# Designing a minibinder for a DUF3006 protein

The target is a DUF3006 domain-containing protein from Bacillota.

Target sequence: MTYIVDRIEGRLAVCEKEDGSFVDIPLDELPFGVKAGDVLSVKDNVINLDKVATKERKEKMNEIMKDMWE

Starting minibinder: QNHYSASDNVYAWKGGKQRKVKPEKVEALMEVLSVKSEKGYTAKRETDEDGEEVDFIIFDASKVSDKEREEVLARVDRALKEGKKPFDVIKNQ

A model of the two together, with the target as the first chain:
Amino acid sequence: MTYIVDRIEGRLAVCEKEDGSFVDIPLDELPFGVKAGDVLSVKDNVINLDKVATKERKEKMNEIMKDMWE
Amino acid sequence: QNHYSASDNVYAWKGGKQRKVKPEKVEALMEVLSVKSEKGYTAKRETDEDGEEVDFIIFDASKVSDKEREEVLARVDRALKEGKKPFDVIKNQ
């Protein structure tokens, strides 16, 4: 399953789950350098930065935003 | 105006100024930004390729009436006059 980091508040990553609910994860339980917009892979209580999904999400968002304004 | 427009569900600010997104971008924005809040709306913050922050507020019309949407946007507008950003207003309410 995947989480998306919504924001960092102090020592916590506020993450959105696939069902839209939120979970707070202490930064010391996450890979170094996790930031808003990152996609996390959660399997068997192991949380990893999904670098491929993170890059894909950012590229898709950039493509949408490139010519988004009226 | 009217509550049938998909563009009424996505609002965006760049550099503290509200700007209109193209109607053809709204469906893609809602898919990527995804609104799953029980309240029927949420805020998202993105950084464009120039490094400038873009705040979005996204509404789910099945959960939020036109009146509720207008009230949320009015609260955001007042907070902007105080120097706050839309994302922070929604996330700290």

Every structure and binding outcome here is computed, and none has been measured.

## The central helices and their polar flanks

What do the binder substitutions K25R, K44I and K91R do to the starting design?

Prediction: They destabilize the modelled complex. Arg25 gains a salt bridge to target Asp67 and Arg91 keeps one to Asp6, but uncharged Ile44 gives up those to target Asp6 and Glu16, a plausible cost. The start remains the working design, which each new design builds on until one improves on it.

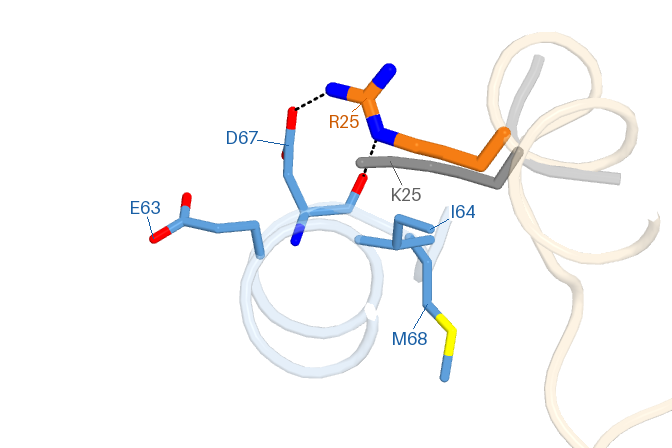
K25R near target Ile64, Asp67 and Met68, with the old side chain gray, the new one orange and target residues blue. In every panel, a dashed line is a polar contact in that particular model; only those that persist from model to model count as bonds in the text.

How do K22Q and L29F fare together?

Prediction: A weaker binder is expected. The larger Phe29 adds target Met61 and Met65 to leucine's contacts. Neutral Gln22, however, loses the salt bridge to target Asp67 and the packing against Trp69, which may outweigh that addition.

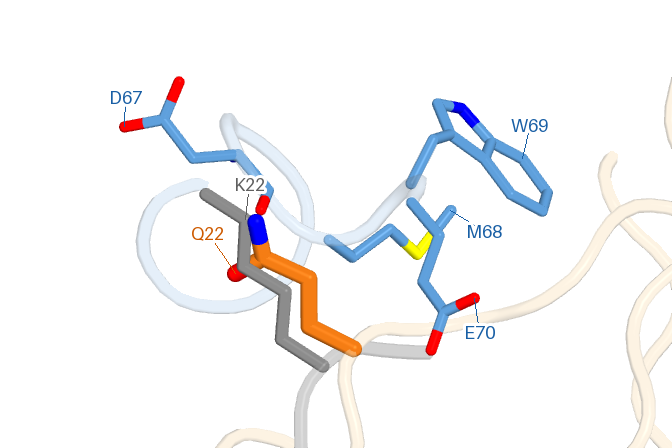
K22Q beside target Asp67, Met68, Trp69 and Glu70.

What about L29I, E31K and D48L?

Prediction: The calculation disfavors them. Leu48 settles against target Met65, but Ile29 loses target Met68, and Lys31 drops a marginal contact with target Lys60. Binder Lys25 also lets go of target Ile64, suggesting a looser fit along the helix.

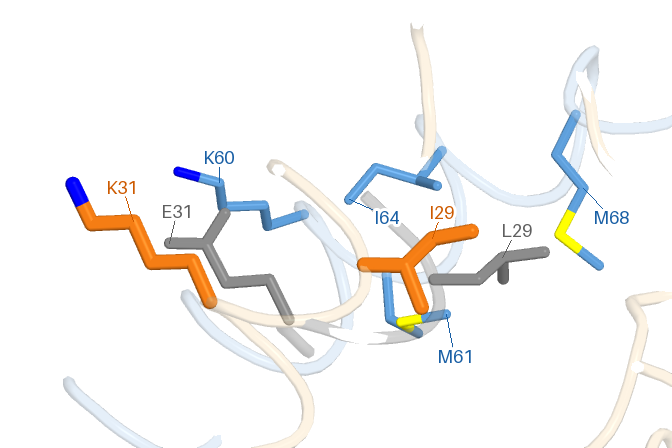
L29I and E31K with target Lys60, Met61, Ile64 and Met68.

What happens with R19V and K91L?

Prediction: The computed effect is negative. Val19 still meets target Trp69, while Leu91 trades a salt bridge with target Asp6 for contact with Phe22. Binder Lys25 and Lys36 also lose hydrogen bonds, so the new nonpolar contact may be too little compensation.

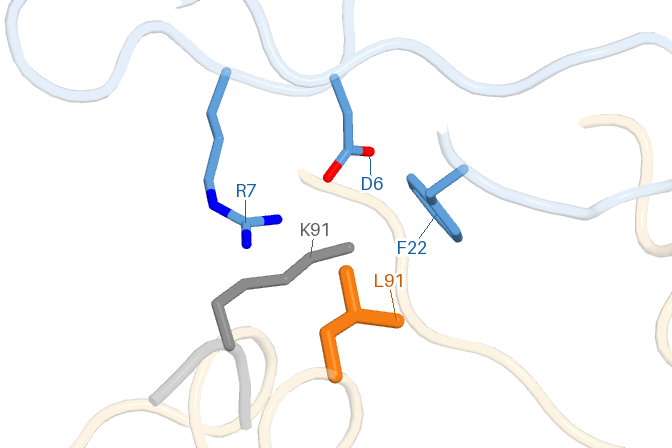
K91L near target Asp6, Arg7 and Phe22.

Do V21I, M30L and K44R change the picture?

Prediction: This is expected to be a weaker binder. Ile21 retains target Met68 and Trp69, and position 30 stays off the interface. Arg44 keeps target Glu16 but loses Asp6 and sits near the target's positive Arg57, a possible source of repulsion in this design.

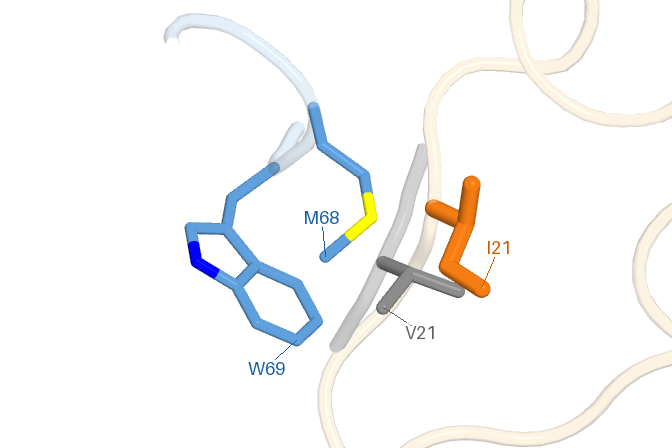
V21I beside target Met68 and Trp69.

What do two tyrosines, L29Y and E49Y, bring?

Prediction: They bring a large predicted loss. Leu29 had rested against target Ile64 and Met68, and Glu49 against target Asn62. The new binder cannot be placed reliably, so crowding by a bulky, polar-tipped ring is only a guess.

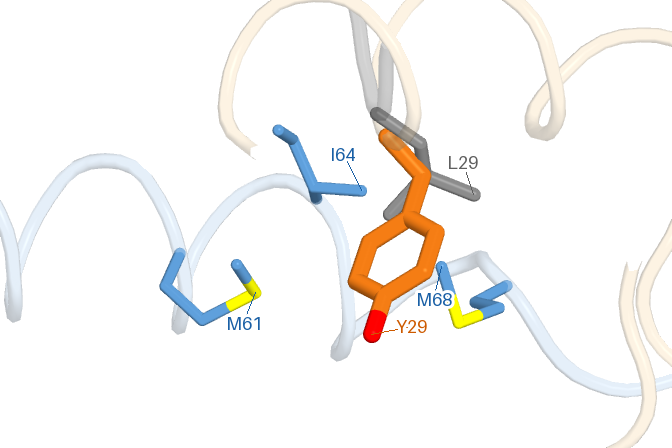
L29Y with target Met61, Ile64 and Met68.

What if K36S and E49D shorten two loop side chains?

Prediction: The pair is predicted to destabilize the complex. Ser36 loses lysine's hydrogen bond to the backbone of target Glu18, and Asp49 only grazes target Asn62. Both may simply lack the reach of the originals.

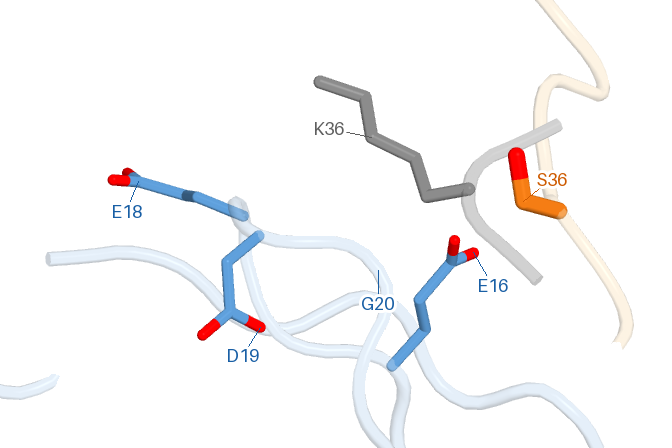
K36S near target Glu18, Asp19 and Gly20.

How does the combination of E24K, V32L and K44R fare?

Prediction: It is favored by the calculation and becomes the working design. Leu32 offers a larger nonpolar side chain to the same target residues, Lys60, Met61 and Ile64. Lys24 brings positive charge to the edge of target Asp67, and Arg44 this time holds both target Asp6 and Glu16.

The binder's tail also adjusts: Phe87 and Ile90 gain backbone hydrogen bonds to target Arg7, and Lys91 switches from target Asp6 to Glu9. No single substitution can take the credit.

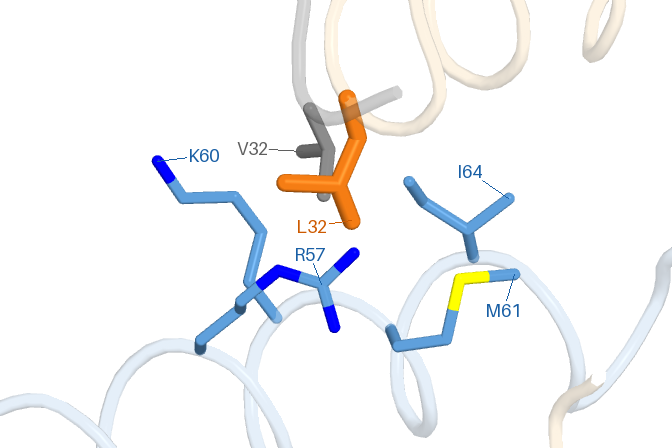
V32L among target Arg57, Lys60, Met61 and Ile64.

What comes of enlarging neighboring helix residues with A28I and L29F?

Prediction: A much weaker binder is expected. Ile28 keeps target Ile64, and Phe29 again adds target Met61 and Met65. Yet binder Val21 loses target Met68, Leu32 loses target Ile64, and Glu46 loses its salt bridge to target Arg57. The added bulk may displace its neighbors.

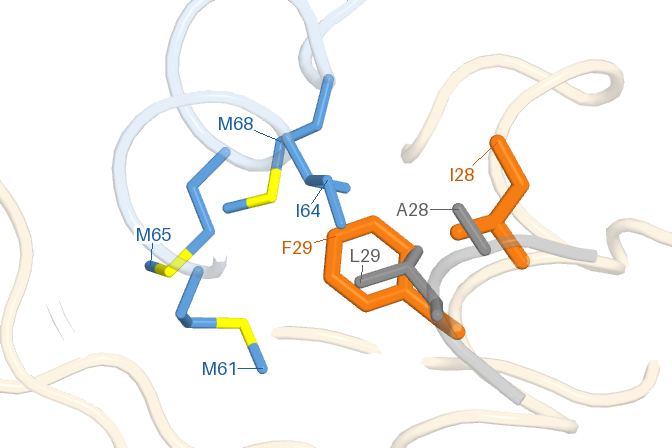
A28I and L29F with target Met61, Ile64, Met65 and Met68.

## The binder's framework and the target's C-terminal end

Do W13F and E70A, in the binder's first strand and second helix, matter?

Prediction: The computed effect is positive, and both join the working design. Neither position has a steady target contact before or after, and binder Lys22 even loses packing against target Met68. The contacts do not explain this gain.

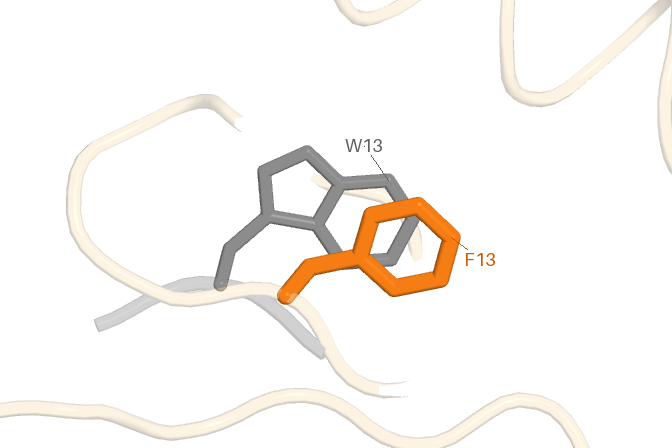
W13F, with no target residue close enough to show.

What follows from K14E and Q93I?

Prediction: The calculation strongly disfavors the pair. Glu14 still touches target Trp69, though its negative charge may suit the target's acidic end poorly. Ile93 leaves target Phe22, and the binder's tail loses both backbone hydrogen bonds to target Arg7.

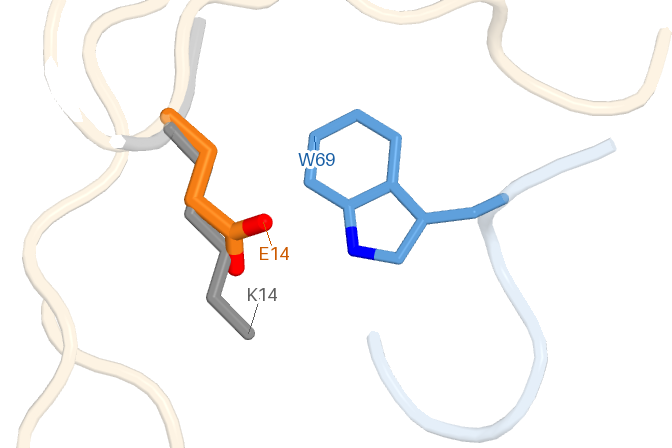
K14E beside target Trp69.

And V21I with K91G?

Prediction: The expected loss is large. Ile21 keeps target Met68 but loses Trp69, while Gly91 cannot form the salt bridge to target Glu9. The backbone bonds to target Arg7 disappear again, perhaps because glycine loosens the tail.

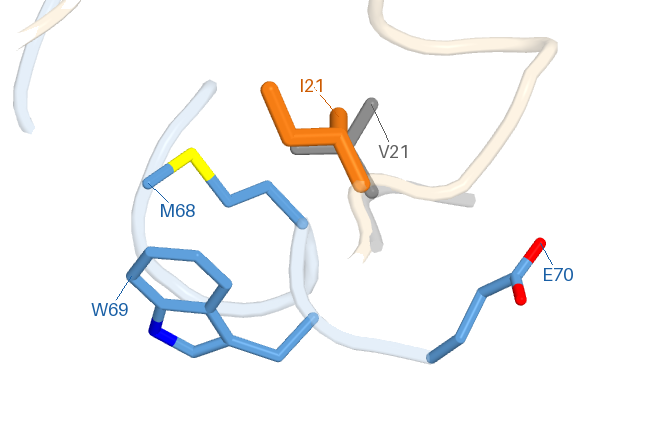
V21I near target Met68, Trp69 and Glu70.

How does the complex respond to K14G and K22Q?

Prediction: It is destabilized in the calculation. Without a side chain, Gly14 hardly reaches target Trp69. Gln22 preserves the backbone bond to target Met68 but loses Trp69 and the Asp67 salt bridge. Lysine's long, charged side chain seems useful for both covering the ring and pairing with the acid.

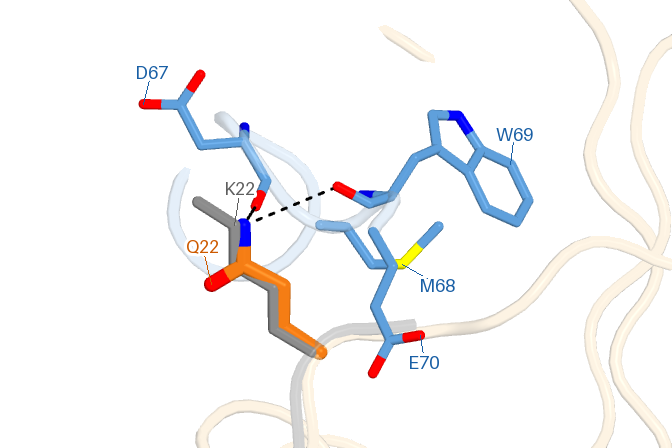
K22Q with target Asp67, Met68, Trp69 and Glu70.

What is the effect of N2S and V54I?

Prediction: They are predicted to stabilize the complex, and both enter the working design. Position 2 stays off the interface. Ile54, on the third strand, meets target Trp69 as valine did, and binder Lys22 regains packing against target Met68. The extra carbon may improve the fit, though neither substitution is tested alone.

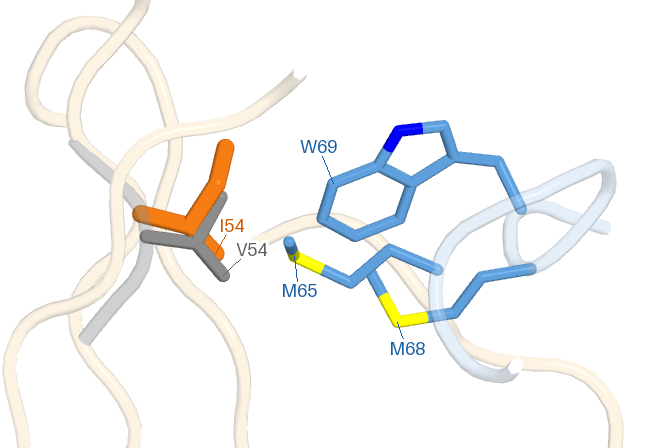
V54I beside target Met65, Met68 and Trp69.

## Along the target's nonpolar stripe

Where do L32W, L33Y and Q93V lead?

Prediction: The computed effect is strongly negative. Trp32 adds target Arg57 and Tyr33 keeps target Met61, while Val93 nearly leaves target Phe22. Binder Leu29 loses target Met68, and Arg44 loses target Asp6, suggesting that the rings may disturb the wider fit.

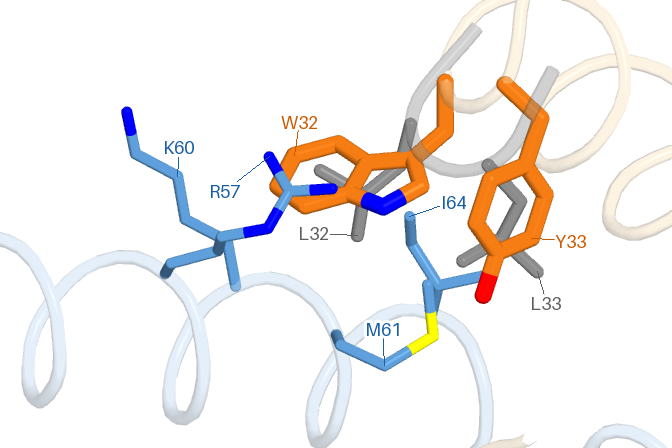
L32W and L33Y with target Arg57, Lys60, Met61 and Ile64.

What about two asparagines, K22N and I54N?

Prediction: This design is expected to bind much more weakly. Asn22 keeps its hydrogen bonds but loses the salt bridge to target Asp67. Asn54 sets a polar amide against target Trp69, and binder Val21 loses both target Met68 and Trp69, probably leaving that patch less well covered.

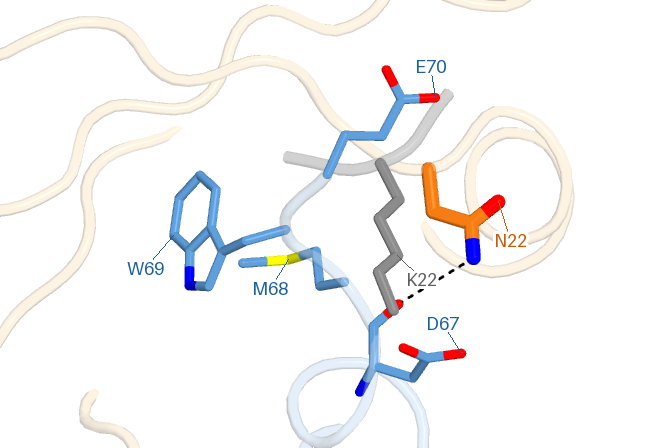
K22N near target Asp67, Met68, Trp69 and Glu70.

How do K20R, A28V and V35I compare with the working design?

Prediction: They are strongly disfavored by the calculation. Arg20 adds a salt bridge to target Glu70, Val28 keeps target Ile64, and Ile35 loses faint contacts with target Glu16 and Phe22. The cost may lie elsewhere, as binder Lys25 and Lys36 lose hydrogen bonds to target Lys66 and Glu16, respectively.

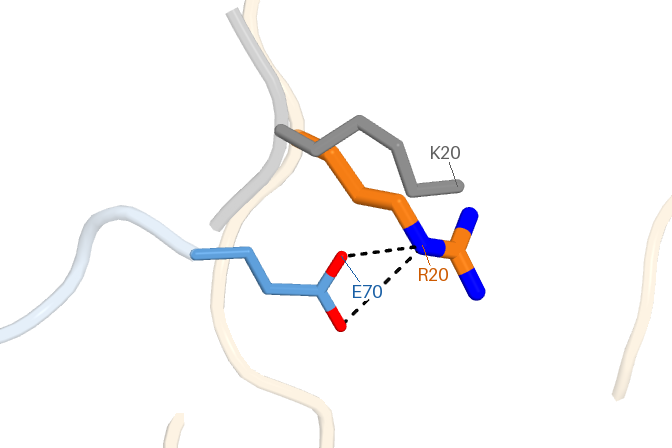
K20R beside target Glu70.

What do K14L, L29I and N92K do?

Prediction: They greatly destabilize the modelled complex. Leu14 and Ile29 keep their predecessors' partners, but Lys92 loses asparagine's hydrogen bond to target Asp6 and its contact with Phe22. Binder Phe87 also loses its bond to target Arg7, so a disturbed tail may contribute.

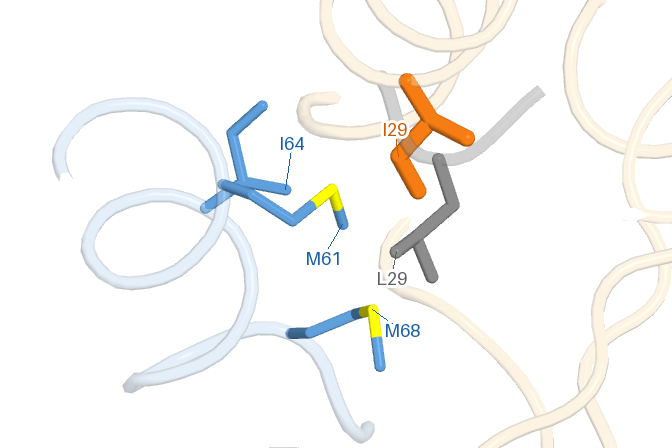
L29I with target Met61, Ile64 and Met68.

What results from K14W, E46F and I54N?

Prediction: A large loss is computed. Trp14 stays against target Trp69, while Asn54 leaves that ring for target Met65. Phe46 packs more widely along the target helix but forfeits the salt bridge to Arg57, and binder Thr47 loses its backbone bond to target Lys58. Added aromatic surface apparently cannot replace these interactions.

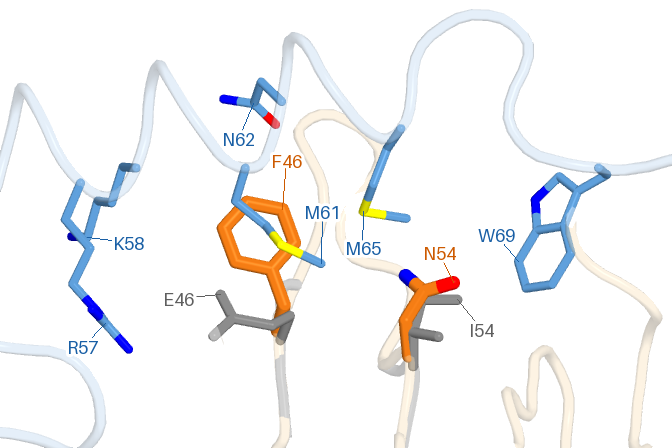
E46F and I54N near target Arg57, Met61, Met65 and Trp69.

## What this target wants from a binder

The best design carries N2S, W13F, E24K, V32L, K44R, V54I and E70A. Its interface is confidently modelled, and it is expected to be a much stronger binder than the start.

Final sequence: QSHYSASDNVYAFKGGKQRKVKPKKVEALMELLSVKSEKGYTARRETDEDGEEIDFIIFDASKVSDKERAEVLARVDRALKEGKKPFDVIKNQ

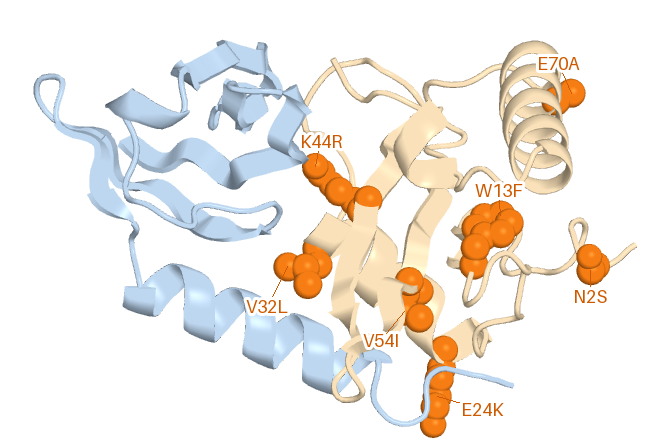
The final complex, with the target pale blue, the binder pale orange and side chains that differ from the start as orange spheres.

The predictions favor modest nonpolar side chains over the target's stripe of Met61, Ile64, Met65, Met68 and Trp69. The binder supplies Val21, Ala28, Leu29, Leu32, Leu33 and Ile54, alongside the ring of Phe56, with Lys14 also covering target Trp69.

Around that core, they favor matched charges: binder Lys22 with target Asp67, Arg44 with target Asp6 and Glu16, Glu46 with target Arg57, and Lys91 with target Glu9. They also favor a binder tail that keeps polar Asn92 and Gln93 and its backbone bonds to target Arg7.

The calculation disfavors designs with aromatic rings at binder positions 29, 32, 33 or 46, asparagine at 54, or shorter neutral residues in place of Lys22 or Lys91. Because the substitutions come in groups, these are patterns rather than isolated effects. The recurring lesson is to judge a new contact together with whatever is lost around it.